Antibody edits against a winged helix protein

This site posed a problem of mixed chemistry. Small nonpolar patches lay among acidic and basic side chains, so a binder had to cover the former without burying the latter unpaired. The target was a winged helix DNA-binding domain-containing protein from Actinomycetes, and the binder an antibody Fv. No structure or outcome here was tested experimentally; all were model-based predictions.

Target: MAEKPRKGPGEEEGRAGSETWAAKPADLAGMGASAASEVDIDPVIHAQARLRIMATLAAVPVGDELHFPRLRELLDMTAGNLSTHLSKLEGAGYVQQNKTYAGRSPATFLALTPEGRVAFERYVRNLRSLLDA

Starting antibody: VH: EVQLQESGPSLVKPSQTLSLTCSVTGDSDDFQAWSWIRKFPGNKLEYMGYIGPGGYTDYHPSLKSRISITRDTSKNQYYLQLNSVTTEDTATYYCASLTGNVWGAGTTVTVSS VL: DIVLTQSPATLSVTPGDSVSLSCRASQSISRSLHWYQQKSHESPRLLIKYATQLMSGIPSRFSGSGSGTDFTLSINSVETEDFGMYFCQQSGTPLRTFGGGTKLEIK

Predicted structure:
Amino acid sequence: MAEKPRKGPGEEEGRAGSETWAAKPADLAGMGASAASEVDIDPVIHAQARLRIMATLAAVPVGDELHFPRLRELLDMTAGNLSTHLSKLEGAGYVQQNKTYAGRSPATFLALTPEGRVAFERYVRNLRSLLDA
Amino acid sequence: EVQLQESGPSLVKPSQTLSLTCSVTGDSDDFQAWSWIRKFPGNKLEYMGYIGPGGYTDYHPSLKSRISITRDTSKNQYYLQLNSVTTEDTATYYCASLTGNVWGAGTTVTVSS
Amino acid sequence: DIVLTQSPATLSVTPGDSVSLSCRASQSISRSLHWYQQKSHESPRLLIKYATQLMSGIPSRFSGSGSGTDFTLSINSVETEDFGMYFCQQSGTPLRTFGGGTKLEIK
Repeated sequence: MAEKPRKGPGEEEGRAGSETWAAKPADLAGMGASAASEVDIDPVIHAQARLRIMATLAAVPVGDELHFPRLRELLDMTAGNLSTHLSKLEGAGYVQQNKTYAGRSPATFLALTPEGRVAFERYVRNLRSLLDA
Repeated sequence: EVQLQESGPSLVKPSQTLSLTCSVTGDSDDFQAWSWIRKFPGNKLEYMGYIGPGGYTDYHPSLKSRISITRDTSKNQYYLQLNSVTTEDTATYYCASLTGNVWGAGTTVTVSS
Repeated sequence: DIVLTQSPATLSVTPGDSVSLSCRASQSISRSLHWYQQKSHESPRLLIKYATQLMSGIPSRFSGSGSGTDFTLSINSVETEDFGMYFCQQSGTPLRTFGGGTKLEIK
């Protein structure tokens, strides 16, 4: 049975940087024309499974985490498939995995990193720009 | 396994541009973002910047006016340019995966007349 | 940017001692704090990610704790191979930064 998201470690001031660390239009707009010619749609996010993972985690409040079985249930993925995609997202710096315990049982909790949240917002903005053209 | 190797000049004159290459070999599918870090004499580390999977870069504020990180994904190579170097840029330069799991051996660059 | 202050700058110990190294962040970074070891003539080695998660292949005598602004790396019963530099690094913002380092040396 999947459980509701729990508060992550460090929740006390976990929102202290929230007003400034989320992607702002100015931060994303800092990519110049020549940089834009080398900047693609993010291929790590632009995959059905990983896009769904990123979108699901983006909906989790900053400072909260989502239990691995709950994420698997929400996405209707096998544990192996989900784990493979999470490893790729972690290697890109977009997801953190908090490996800890729920009681005496090992447990893994997931959240977007600051880089992941900025990257997802940038991904959405790039797609919206293509669609609005 | 993934391996990183830095290459470039070991000596650069002041006011010139330092250019380094990070060559990535092996199975790098799980490593989609790359960093440049340097170690100064006196054992201080500085995170210079990184390049992400979509080509987005972010740089240390003290370097923004003179640093560029670029890539050639077809060669699996990542490049550092540092313009207008001074003797304060003398350091060992490393490339690494963004998460710090894999590092190159480092290349020592001396800036001297 | 986020400043990481490591203390002490140098820690002199005898093998077998247990030690704690401190890293303090200028603002809350939740658990986004990582510990590296760098021995002479080697590249940095990631010991602990996200404050507490020991990397594969790192001896269990290493452990990490803390969240928010105050973080600790602990080494239970220091071995001769543990002497060298220790750095904290934060990823609480997209741009990462390193602390100034702690040198662990033989007394």

Antibody residues are marked HC (heavy chain) or LC (light chain) and numbered sequentially along each chain; unmarked residues belong to the target. Initially, HC Q32 and HC P53 rested on V44, HC Y56 on R122, LC Y50 on Q96 and LC P94 on P114. Salt bridges joined LC R31 to E65, LC K49 to E90 and LC R96 to E115. Each mutant was built from and compared with the best design so far, called the template.

Mutant 1. With HC G54L and LC S30D, predicted affinity fell far below the template's. HC G54, in CDR-H2, had skimmed the target loop from V39 to P43, while LC S30, in CDR-L1, had no steady partner. The mutant could not be placed reliably, so its contacts were unknown. A leucine may not have fitted against that acidic loop.

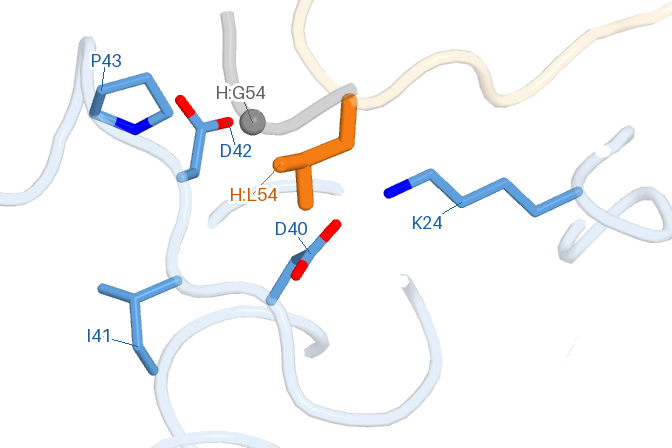
HC G54L near target D40, D42 and P43, with the old side chain gray, the new one orange and target residues blue. These views use one predicted model apiece and draw its polar contacts as dashes; a bond that most other predictions lack is treated as absent in the text.

Mutant 2. The HC L98K, LC G92L variant was expected to bind on par with the template. In CDR-H3, a leucine that had grazed A92 and G93 became a lysine salt-bridged to E115. LC position 92, in CDR-L3, stayed marginal to P114. The antibody shifted and LC P94 lost its hold on P114, one of the losses that may have offset the new charge pair.

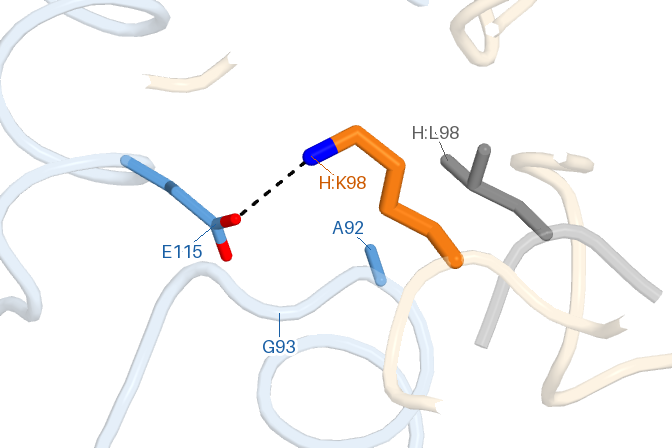
HC L98K with target A92, G93 and E115.

Mutant 3. When LC Q53N and LC P94L were introduced, the modelled complex was tighter, and this became the template. In CDR-L3, proline had covered only P114, whereas leucine also reached E115 and V118 along the same helix. The shorter LC N53, in CDR-L2, gave up a hydrogen bond to the Q97 backbone. Wider nonpolar coverage seemed the likelier source of the gain, although the pose also moved.

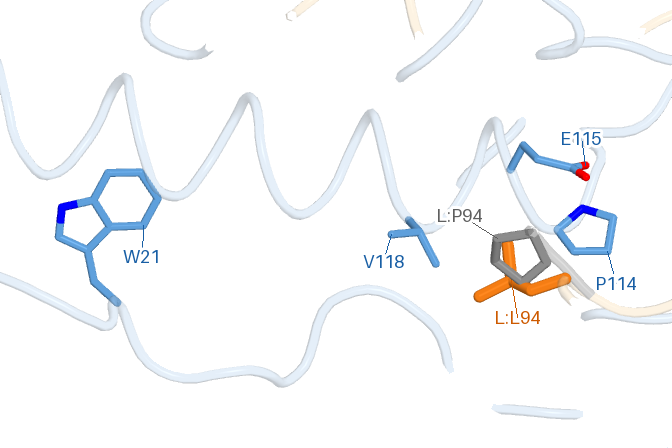
LC P94L with target P114, E115 and V118.

Mutant 4. Benchmarked against the template, HC Y50W with HC Y56V ranked lower for predicted binding. Both sat in CDR-H2. Tryptophan lay against E115 as the tyrosine had. HC V56 kept contact with R122 but lost the old tyrosine's contact with A119 and its hydrogen bond to Y94. Either those losses or the bulkier ring could have been responsible.

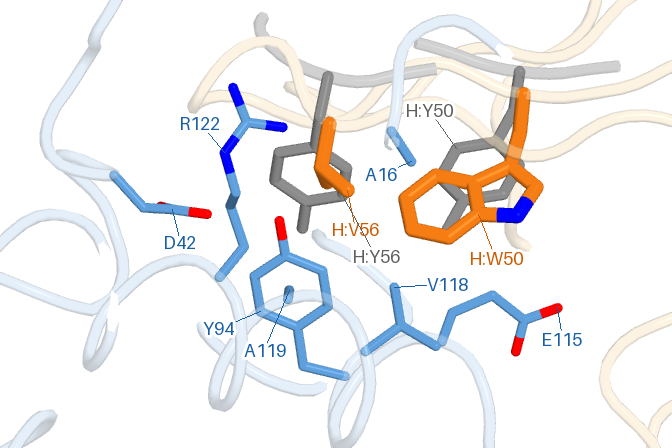
HC Y56V and HC Y50W with target Y94, E115, A119 and R122.

Mutant 5. LC T52W with LC L94N diminished predicted affinity. The tryptophan, in CDR-L2, turned a faint contact with K99 into hydrogen bonds to its backbone and to T100. Asparagine kept P114 and bonded to the E115 backbone but let go of V118, and CDR-H1 traded contacts as the antibody shifted. The new polar bonds apparently did not repay the lost nonpolar cover.

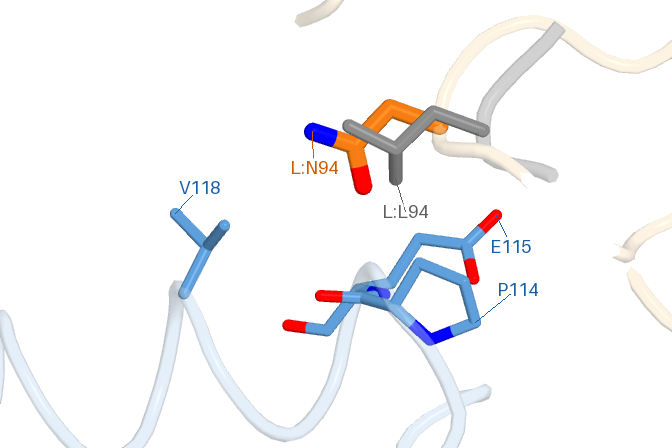
LC L94N with target P114, E115 and V118.

Mutant 6. The HC Y56G, LC Y50L variant was expected to bind more strongly, and it became the template. Glycine surrendered the tyrosine's hold on Y94 and A119 and only brushed R122. In CDR-L2, leucine took over the other tyrosine's seat on Q96. The contacts did not explain the gain; shedding two rings may have let the antibody settle better. HC Y56's hydrogen bond was evidently dispensable here.

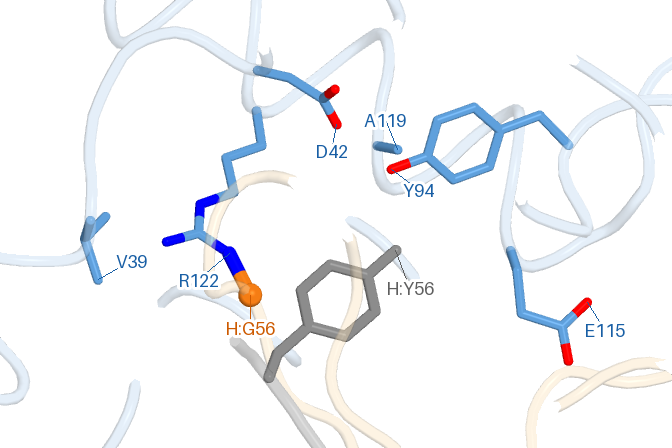
HC Y56G with target Y94, A119 and R122.

Mutant 7. When HC A33Y and HC G56A were introduced, the modelled complex was much weaker. In CDR-H1, an alanine resting on A92 became a tyrosine against Y94 and E115, while HC position 56 still only brushed R122. The HC G54 backbone gained hydrogen bonds, but HC P53 left V44. The large ring may have levered the heavy chain out of its seat.

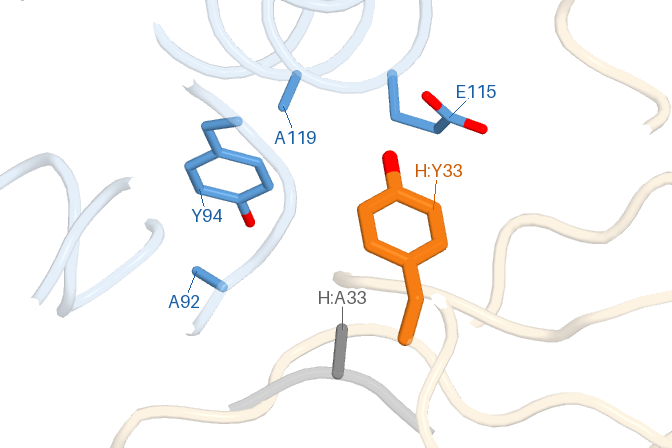
HC A33Y with target A92, Y94 and E115.

Mutant 8. Against the template, LC S28N with LC L94H ranked far lower for predicted binding, and no dependable arrangement emerged. LC S28, in CDR-L1, had made no lasting contact, whereas LC L94 had covered P114, E115 and V118. Suspicion therefore fell on histidine, a flat, polar replacement for an aliphatic side chain.

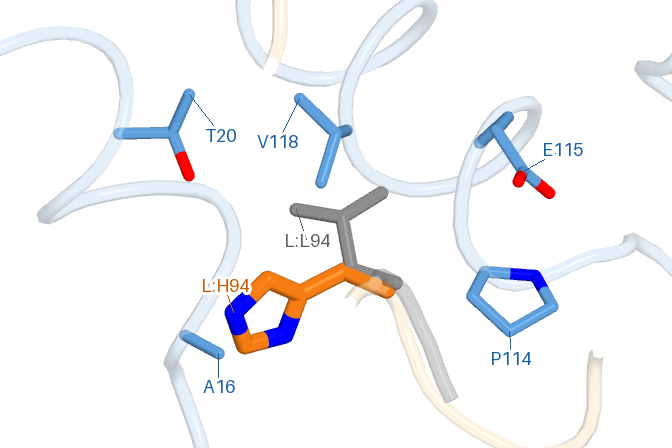
LC L94H, laid onto the earlier design's pose, with target P114, E115 and V118.

Mutant 9. HC G54R with LC L50F sharply diminished predicted affinity and left the binding mode unresolved. HC G54 had lain alongside D40 and D42, and LC L50 against Q96. Arginine might seem to suit those acids, but charge helps only where the side chain fits. Since LC position 50 had once accommodated tyrosine, lack of room at HC position 54 was the more plausible cause.

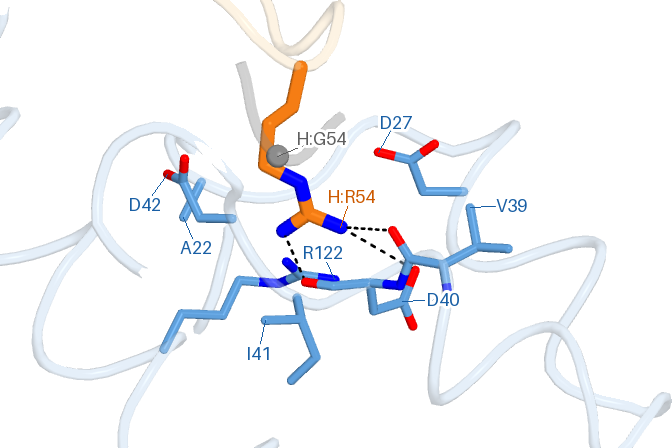
HC G54R with target V39, D40 and D42.

Mutant 10. The LC S28H, LC N53D variant was expected to bind about as well as the template, which was kept. LC position 28 still had no steady partner. Aspartate, like asparagine, only skirted Q97 and K99, forming no salt bridge with the lysine. LC R31 lost its hydrogen bond to N98 at no evident cost.

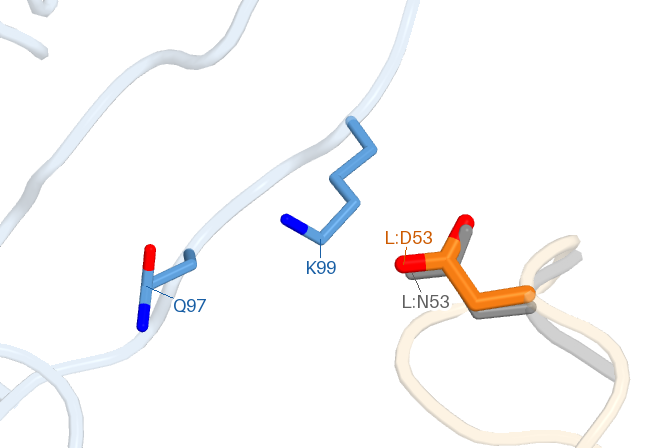
LC N53D with target Q97 and K99.

Mutant 11. When HC G55P and LC N53Q were introduced, the modelled complex was about as tight, and the template stood. In CDR-H2, glycine had grazed E38 and V39, while proline rested on D40 and D42. The restored glutamine hydrogen-bonded to N98 and the Q97 backbone, and LC R31 regained E65. Exposed polar contacts compete with water, which may be why they added little. This result also pointed to LC P94L as the useful edit in mutant 3.

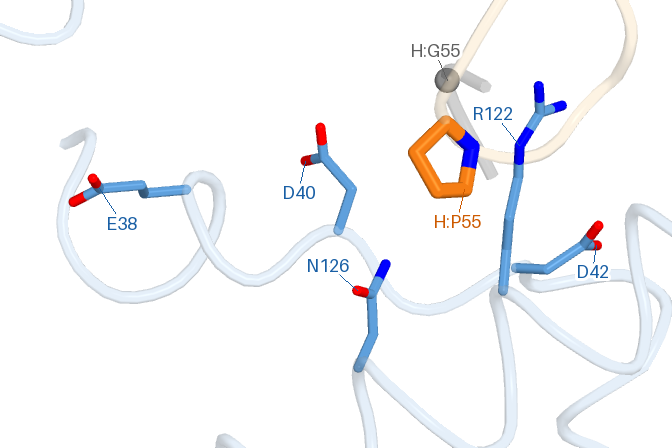
HC G55P with target E38, D40 and D42.

Mutant 12. Measured against the template's prediction, LC G92Y with LC L94F ranked far lower for binding. LC position 92 remained at the fringe of P114. Phenylalanine kept P114 and E115 but, unlike leucine, missed V118. Being hydrophobic was seemingly not enough at LC position 94, although tyrosine in place of glycine could also have strained CDR-L3.

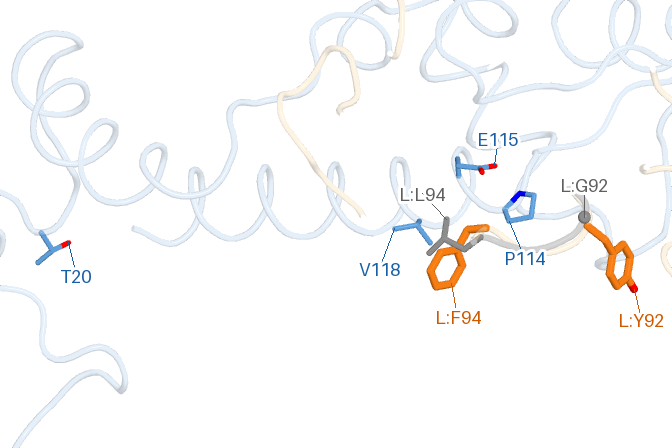
LC L94F and LC G92Y with target P114, E115 and V118.

Mutant 13. HC L98S with LC R96W greatly diminished predicted affinity. HC L98 had by now come to rest on E115, but serine only grazed G91 to G93. In CDR-L3, tryptophan touched and hydrogen-bonded to E115 without replacing the arginine's salt bridge. Despite new CDR-H1 contacts with G91, leaving that carboxylate without its countercharge was probably costly.

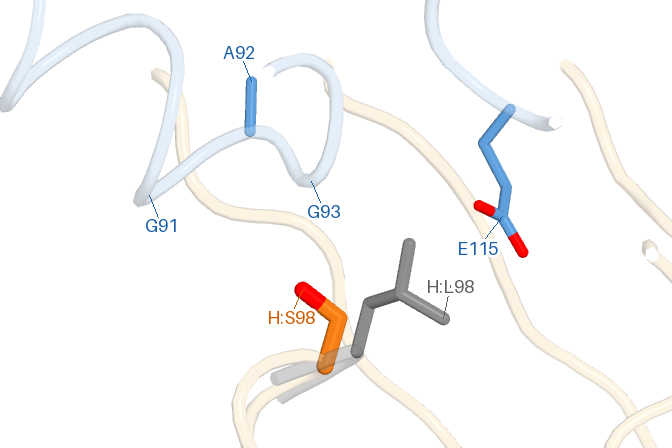
HC L98S with target G91, A92, G93 and E115.

Mutant 14. The LC S28W, LC L94M variant was expected to bind far more weakly. The pose changed, bringing the formerly idle LC position 28 to the edge of E90. Methionine retained P114 and bonded to Q96 through its backbone, but left E115 and V118. Its flexible chain may have anchored the helix less well than branched leucine, or the tryptophan may have favored another orientation.

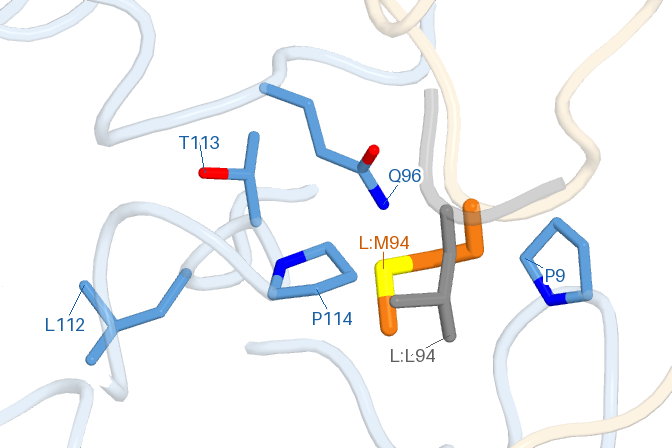
LC L94M, with the old binder laid onto the new pose, near target Q96 and P114.

Mutant 15. When HC G56A and HC L98A were introduced, the modelled complex was about as tight, so neither was kept. HC A56 settled against R122, and HC A98 withdrew from E115. HC Y50 also left E115 and bonded to the A92 backbone, while HC T99 met E90. Tolerance of both alanines suggested that HC A33Y and LC R96W had done most of the harm in mutants 7 and 13.

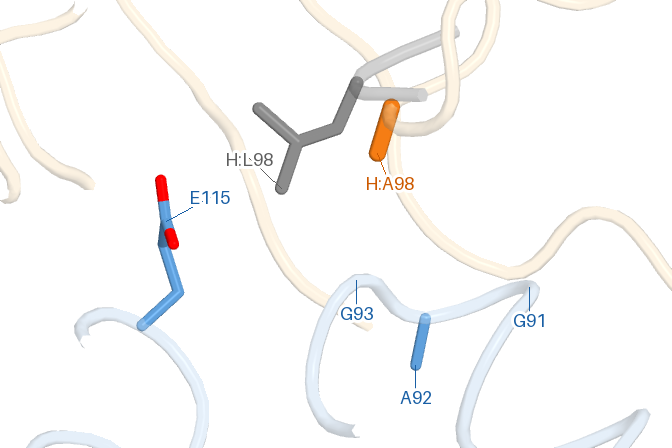
HC L98A with target G91, A92, G93 and E115.

Mutant 16. Compared with the template, HC P53A with LC S91N ranked higher for predicted binding and replaced it. In CDR-H2, alanine kept the proline's contact with V44 and added a backbone hydrogen bond to Y94, while neighboring HC G54 bonded to D42. Removing proline frees an amide NH and loosens the backbone, which may have allowed this. In CDR-L3, a serine that had grazed P114 became an asparagine hydrogen-bonded to E115. Either edit could have supplied the gain.

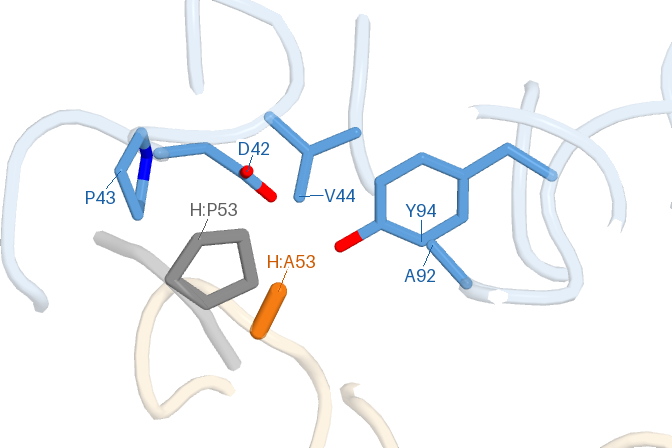
HC P53A with target D42, V44 and Y94.

Mutant 17. HC G55F with LC R96K left predicted affinity far below the template's. HC G55 had brushed V39, but phenylalanine found no steady partner. Lysine preserved the salt bridge to E115. As the pose shifted, HC Q32 and HC A53 left V44 and the bond to Y94 vanished, though HC F31 moved onto V44 and K88. The ring may have disturbed CDR-H2, or lysine may have lacked arginine's broader hydrogen-bonding geometry.

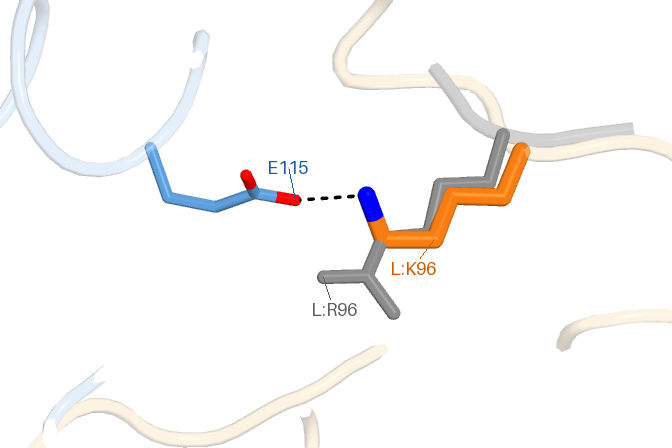
LC R96K with target E115.

The best design overall was mutant 16, carrying HC P53A, HC Y56G, LC Y50L, LC Q53N, LC S91N and LC P94L. It was predicted to bind far better than the starting antibody, with a confidently modelled interface.

Final antibody: VH: EVQLQESGPSLVKPSQTLSLTCSVTGDSDDFQAWSWIRKFPGNKLEYMGYIGAGGGTDYHPSLKSRISITRDTSKNQYYLQLNSVTTEDTATYYCASLTGNVWGAGTTVTVSS VL: DIVLTQSPATLSVTPGDSVSLSCRASQSISRSLHWYQQKSHESPRLLIKLATNLMSGIPSRFSGSGSGTDFTLSINSVETEDFGMYFCQQNGTLLRTFGGGTKLEIK

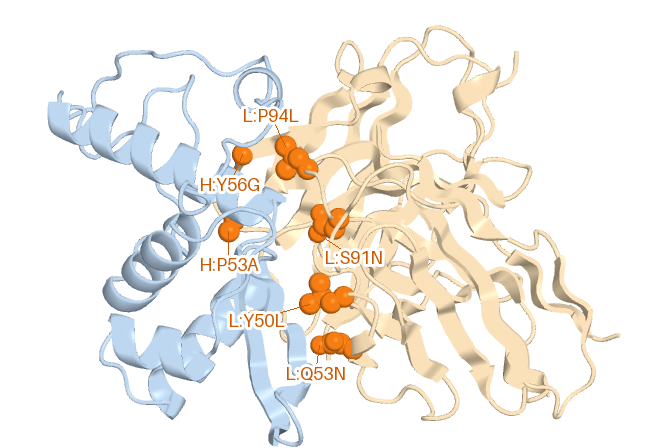
The final complex, with the target pale blue, the binder pale orange and side chains that differ from the start as orange spheres.

The predictions favored leucine at LC position 94, spanning P114, E115 and V118, and a well-partnered E115, salt-bridged to LC R96, hydrogen-bonded to LC N91 and flanked by HC Y50 and HC L98. They also favored a compact CDR-H2, with HC A53 joining HC Q32 on V44, glycine at HC position 56, and the HC G54 backbone bonded to D40 and D42. Complementary charges completed the site: HC R71 with D40, HC D58 with R122 and LC K49 with E90. Along the strand from Q96 to K99, leucine served at LC position 50, while LC position 53 accepted several polar residues.

Because edits came in pairs, the cautions remain inferences. The predictions argued against bulk at HC positions 33 and 54, an aromatic ring at HC position 55, replacing LC R96, and polar, aromatic or unbranched substitutes for LC L94. Overall they favored close fit from modest side chains over simply adding contacts.